The target was a TIGR01244 family phosphatase from Erythrobacteraceae. Its site combined loops rich in proline and glycine with helices bearing charged side chains.

Target sequence: MELNQICDEFSATGQISPADLQQIAAAGFKTIVDNRPDGEAPDQPSSADMEAAAHKLGLGFAYIPIIPGQLSEHEAQELRQVMATMQAPVLGYCRSGARTAALWQLYSNLPADPPKLGS

Starting antibody Fv: VH: QVQLVQSGAEVKKPGASVKVSCKASGYSSTLFIIHWVRQAPGQGLEWMGRIILKYDDTKYAPRLQDRVTMTRDTSTSTVYMELSSLRSEDTAVYYCASGDVLRDYWGQGTTVTVSS VL: DVVMTQSPLSLPVTLGQPASISCKSSQSLLDEDGYYTLNWFQQRPGQSPRRLIYQVSNRAPGVPDRFSGSGSGTDFTLKISRVEAEDVGVYYCLQDLVQPLLFGQGTRLEIK

Numbering runs sequentially along each chain. VH faced the target's Pro37 to Pro42 loop, Ile67, His74 and Glu78, while VL faced Pro68 to Gln70 and Arg95 to Arg99. Every structure and outcome here was computed, and none was measured at the bench.

## Mutant 1

VH Y55F, VL Y35R and VL L97F, placed in the starting design, seemed highly unfavorable to predicted binding. No reliable pose emerged. VH Tyr55 had hydrogen-bonded to target Glu78, which phenylalanine cannot do, and VL Tyr35 to target Arg95, which another arginine might repel. VL Leu97 had rested on target Pro68.

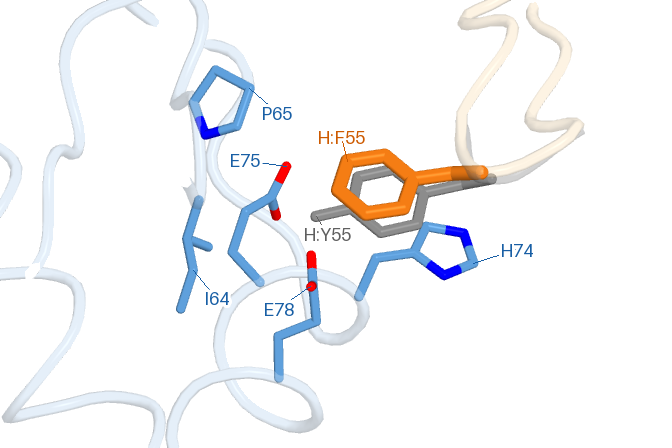
VH Y55F laid onto the earlier pose, with the old side chain gray, the new one orange, and target residues including His74 and Glu78 blue. Here and below, any dashes link polar atoms that lie close in one sampled model; the text goes by what most predictions agree on, which may be fewer bonds.

## Mutant 2

When VH Y55N and VL E32D were introduced, the modelled complex was much weaker. VH Asn55 hydrogen-bonded to target His74 but gave up Glu78. In CDR-L1, Glu32 had reached target Pro68, Gly69 and Arg99, whereas the shorter aspartate only grazed Ser96 and Ala98.

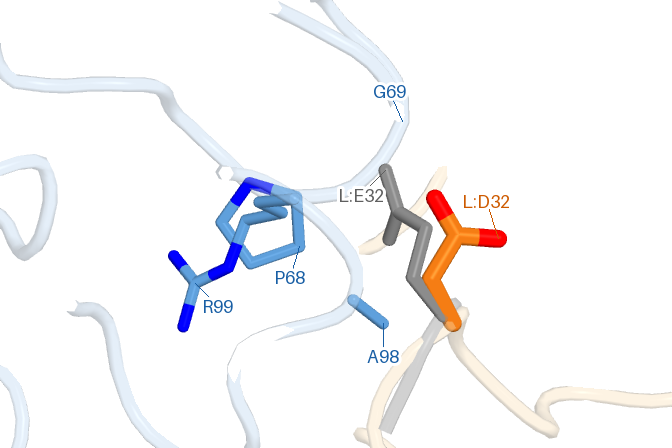
VL E32D with target Pro68, Gly69, Ala98 and Arg99.

## Mutant 3

With VH T30H and VL D33M, binding was expected to fall far below the running best. The mutant could not be placed confidently. VH Thr30 had no steady contact, but VL Asp33 had a hydrogen bond to target Ser96 and a salt bridge to Arg99, neither of which methionine could readily replace.

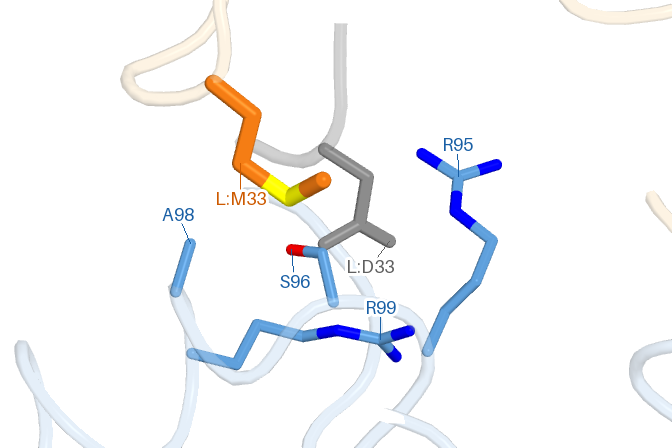
VL D33M with target Arg95, Ser96 and Arg99.

## Mutant 4

The mutant carrying VH L31S and VL Q99L was predicted to bind far less tightly, with no trustworthy pose. VH Leu31 had made no lasting contact, and VL Gln99 had simply leaned on target Gln70, so the contacts left the loss unexplained.

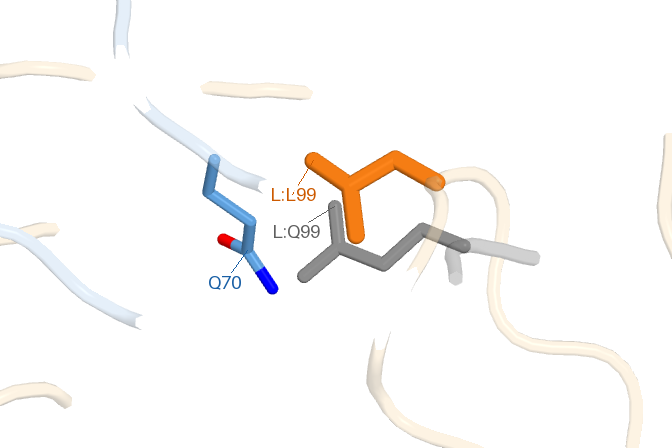
VL Q99L with target Gln70.

## Mutant 5

Taken together, VH Y55L and VL Y35F appeared to strongly disfavor modelled binding. The pose was again uncertain. Each mutation removed a tyrosine hydroxyl, suggesting that hydrogen bonding to target Glu78, Arg95 or both mattered here.

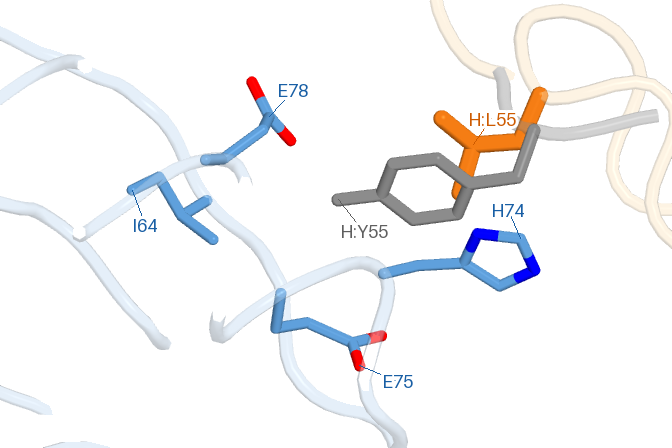
VH Y55L laid onto the earlier pose, with target His74, Glu75 and Glu78.

## Mutant 6

VH D100P, VH L102F and VL D33L seemed very unfavorable to predicted binding, leaving no dependable pose. In CDR-H3, Asp100 had only brushed the target, while Leu102 had fitted against its Gly39, Ala41 and Pro42. Proline might have distorted CDR-H3, phenylalanine might have crowded it, and VL position 33 again lost its acid.

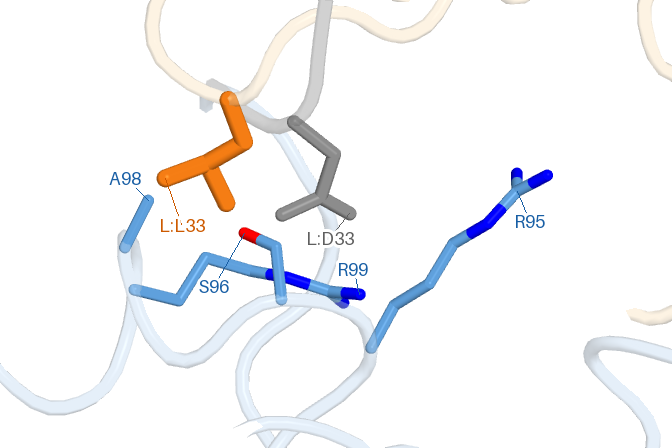
VL D33L laid onto the earlier pose, with target Arg95, Ser96 and Arg99.

## Mutant 7

When VL E32D and VL V98L were introduced, the computed complex was weaker. VL Asp32 again fell short, just touching target Ala98, and VL Leu98 lost valine's faint contact with target Gln70. Keeping the charge at position 32 had not preserved its contacts.

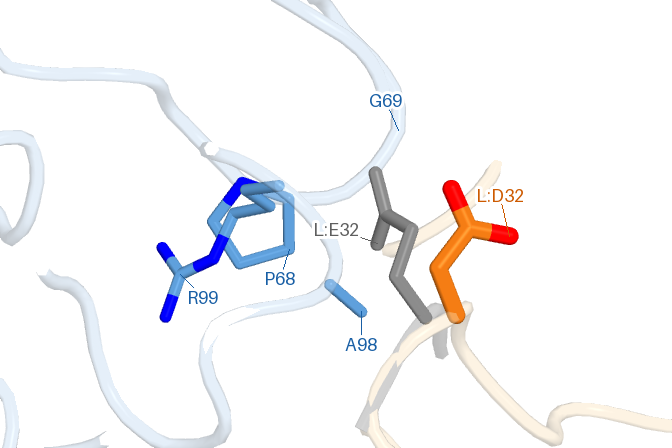
VL E32D with target Pro68, Gly69, Ala98 and Arg99.

## Mutant 8

With VH D100E, VL D33E and VL L97S, binding was expected to decrease. VL Glu33 kept the bonds to target Ser96 and Arg99, and VH Glu100 stayed peripheral. VL Ser97, however, lost leucine's packing on target Pro68 and its backbone hydrogen bond to Gln70, a plausible source of the decline.

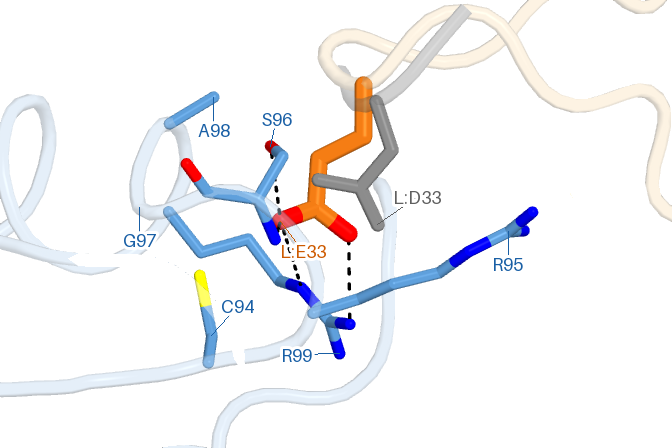
VL D33E with target Arg95, Ser96, Ala98 and Arg99.

## Mutant 9

The mutant with VL Y35S and VL L97G was predicted to bind much less tightly. No convincing pose was found. Both mutations stripped away bulk, presumably leaving target Arg95 and Pro68 less well covered.

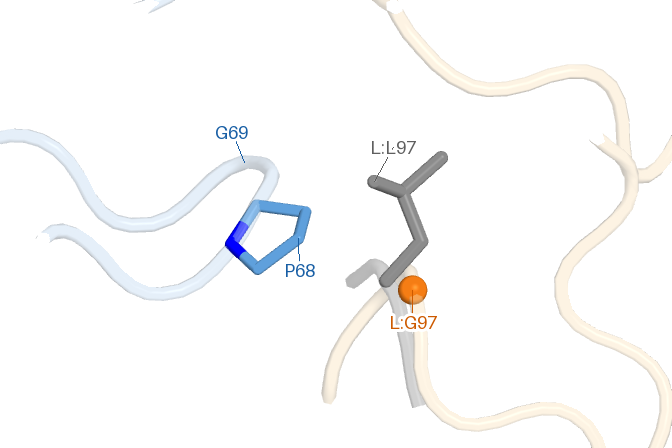
VL L97G with target Pro68 and Gly69.

## Mutant 10

Together, VH R50Y and VH Y55V appeared to heavily disfavor predicted binding, and the pose was unresolved. VH Arg50 had no steady contact, while valine lacked both the ring that met target His74 and the hydroxyl suited to Glu78. The starting design remained the running best.

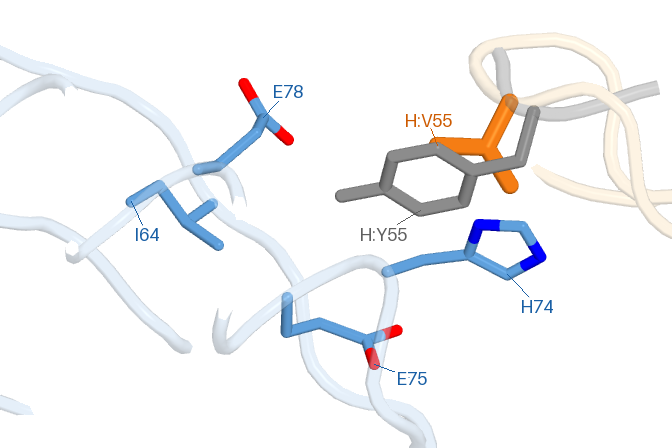
VH Y55V laid onto the earlier pose, with target His74, Glu75 and Glu78.

## Mutant 11

VH I34V and VL Q99L seemed favorable to predicted binding, and both were carried forward. VH position 34 stayed off the target, and VL Leu99 lay against target Gln70 as glutamine had. Gln70 gained a hydrogen bond from VH Arg50 and lost one from the VL Leu97 backbone. Since Q99L had also appeared in mutant 4, its accompanying mutation evidently mattered.

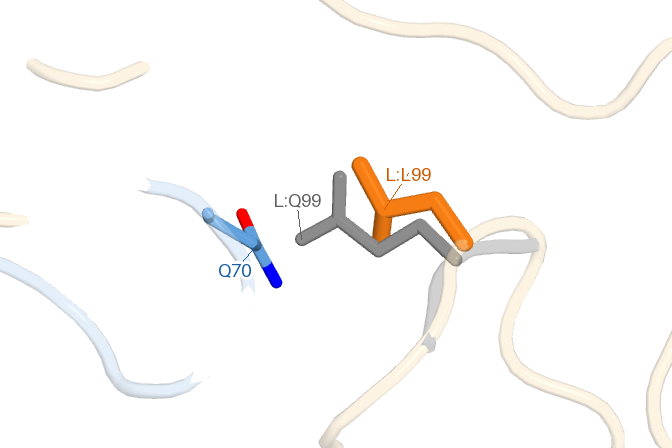
VL Q99L with target Gln70.

## Mutant 12

When VL L29V and VL E32L were introduced, the modelled complex was tighter, and this became the running best. VL position 29 made no steady contact either way. VL Leu32 gave up target Pro68 and Gly69 to pack on Ala98 and Arg99, whose nonpolar carbons suit leucine. VL Asp33 lost its salt bridge to target Arg99 but escaped the like charge of Glu40, and VH Ile33 now met target Ile67.

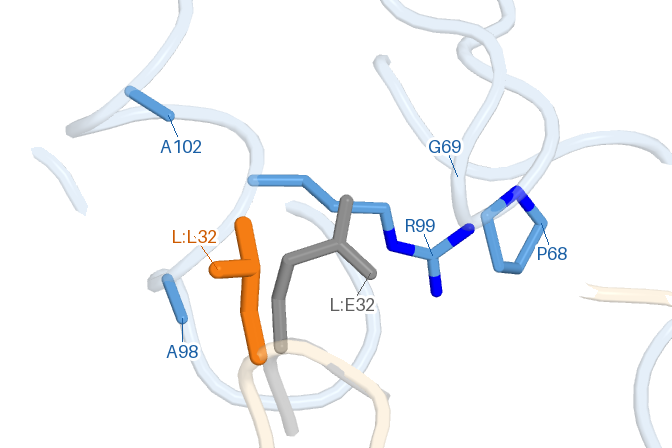
VL E32L with target Pro68, Gly69, Ala98 and Arg99.

## Mutant 13

With VH L102V and VL Y54K, binding was expected to drop below the running best. VH Leu102 had covered target Gly39, Ala41 and Pro42, with a backbone hydrogen bond to Gly39. Valine, apparently too short, only skimmed Gly39. In the VL framework, Lys54 lost tyrosine's light touch on target Pro42.

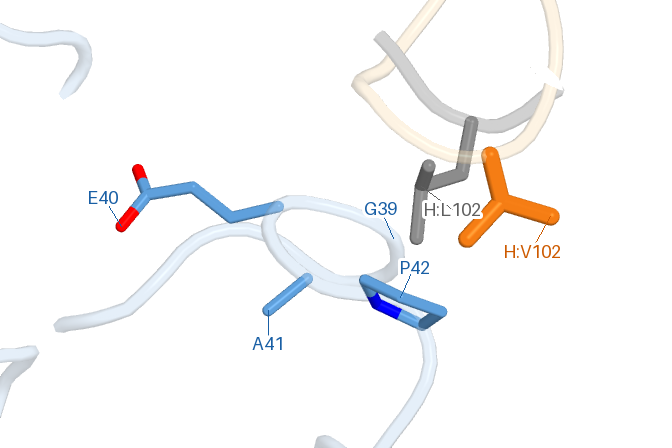
VH L102V with target Gly39, Ala41 and Pro42.

## Mutant 14

The mutant with VH I52Y, VH D100T and VL T37W was predicted to bind more tightly, and became the running best. VH Tyr52 kept the contact with target Ile67. VH Thr100 packed on target Gly39 and hydrogen-bonded to its backbone, perhaps because a neutral residue suited this acidic loop better than aspartate. VL Trp37 newly reached target Glu40 and Pro68, while VH Lys54 lost its hydrogen bond to the target Tyr63 backbone. No single mutation could be credited.

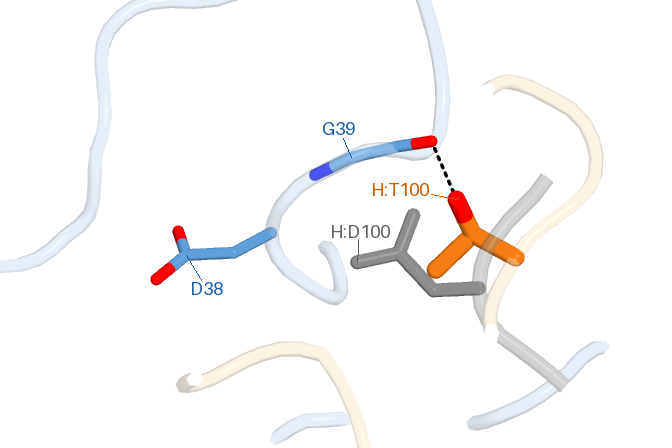
VH D100T with target Asp38 and Gly39.

## Mutant 15

Taken together, VH V101E and VL L32S appeared to sharply disfavor modelled binding. VL Ser32 scarcely reached target Ala98 and lost Arg99. VH Glu101, like valine, was marginal to the interface, but it brought a negative charge toward target Asp38 and Glu40. Either could have outweighed the contacts gained elsewhere.

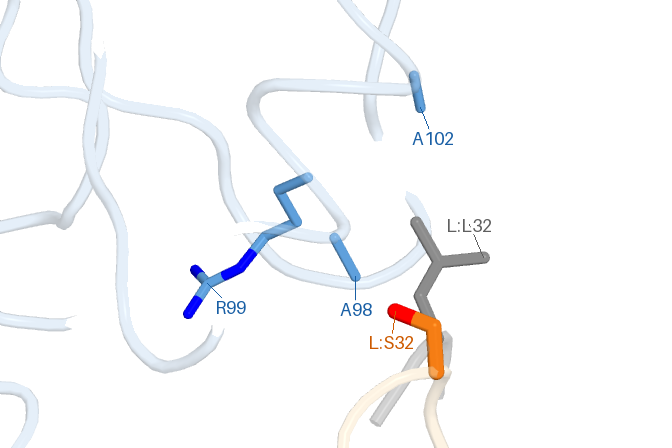
VL L32S with target Ala98, Arg99 and Ala102.

## Mutant 16

VL Y35Q and VL W37T seemed favorable to predicted binding, and both were kept. By then VL Tyr35 only packed on target Arg95. Glutamine did likewise, and VL Asp33 gained a salt bridge to that arginine. Restoring VL Thr37 gave up the contacts with target Glu40 and Pro68, so tryptophan was dispensable in this setting.

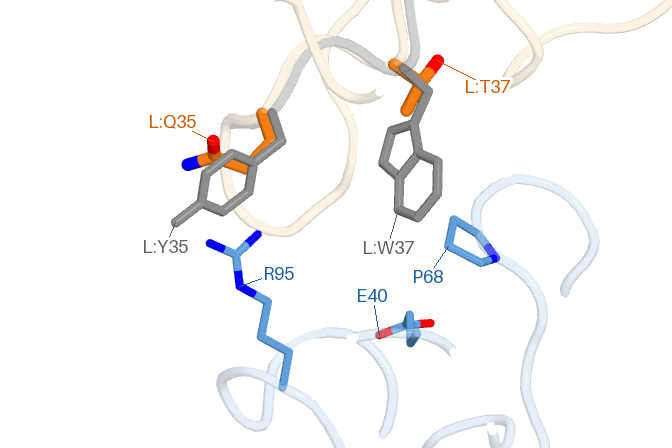
VL Y35Q and W37T with target Glu40, Pro68 and Arg95.

## Mutant 17

When VH S29G and VL L32V were introduced, the computed complex was far weaker. VL Val32 still lay on target Ala98 and Arg99. VH Gly29 lost serine's slight contact with target Asp38, and VH Thr100 lost its hydrogen bond to target Gly39, although VH Tyr52 gained one to the target Pro65 backbone. Glycine may have loosened CDR-H1, but the contacts explained little of so large a fall.

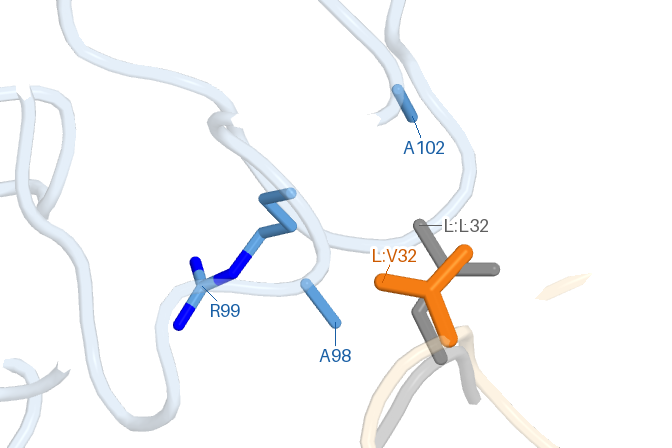
VL L32V with target Ala98, Arg99 and Ala102.

## What the predictions favored

Mutant 16 was the overall best, with a confidently modelled interface and predicted binding far better than the start. It carried VH I34V, I52Y and D100T, and VL L29V, E32L, Y35Q and Q99L.

Final sequence: VH: QVQLVQSGAEVKKPGASVKVSCKASGYSSTLFIVHWVRQAPGQGLEWMGRIYLKYDDTKYAPRLQDRVTMTRDTSTSTVYMELSSLRSEDTAVYYCASGTVLRDYWGQGTTVTVSS VL: DVVMTQSPLSLPVTLGQPASISCKSSQSVLDLDGQYTLNWFQQRPGQSPRRLIYQVSNRAPGVPDRFSGSGSGTDFTLKISRVEAEDVGVYYCLQDLVLPLLFGQGTRLEIK

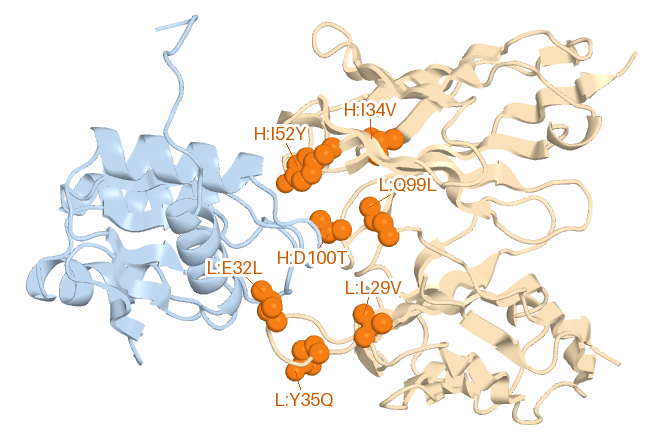
The final complex, with the target pale blue, the binder pale orange, and side chains that differ from the start as orange spheres.

Mutations always came in groups, so these preferences are inferences. In VH, the predictions favored Tyr55 against target His74 and Glu78, with Lys54 pairing with Glu78. They favored hydrophobic cover on target Ile67 from Phe32, Ile33 and Tyr52. The target's acidic Gly39 loop suited a small, neutral hydrogen-bonding residue at VH 100 and leucine at VH 102.

In VL, they favored leucine at 32 against target Ala98 and Arg99, an acid at 33 for target Ser96 and a neighboring arginine, and glutamine at 35 along target Arg95. VL Leu97 covered target Pro68, while VL Leu99 and VH Arg50 shared target Gln70.

The changes to avoid, by these predictions, were replacing VH Tyr55, making VL 33 hydrophobic, shrinking VL 32, VL 97 or VH 102, and adding negative charge beside the target's acidic loop.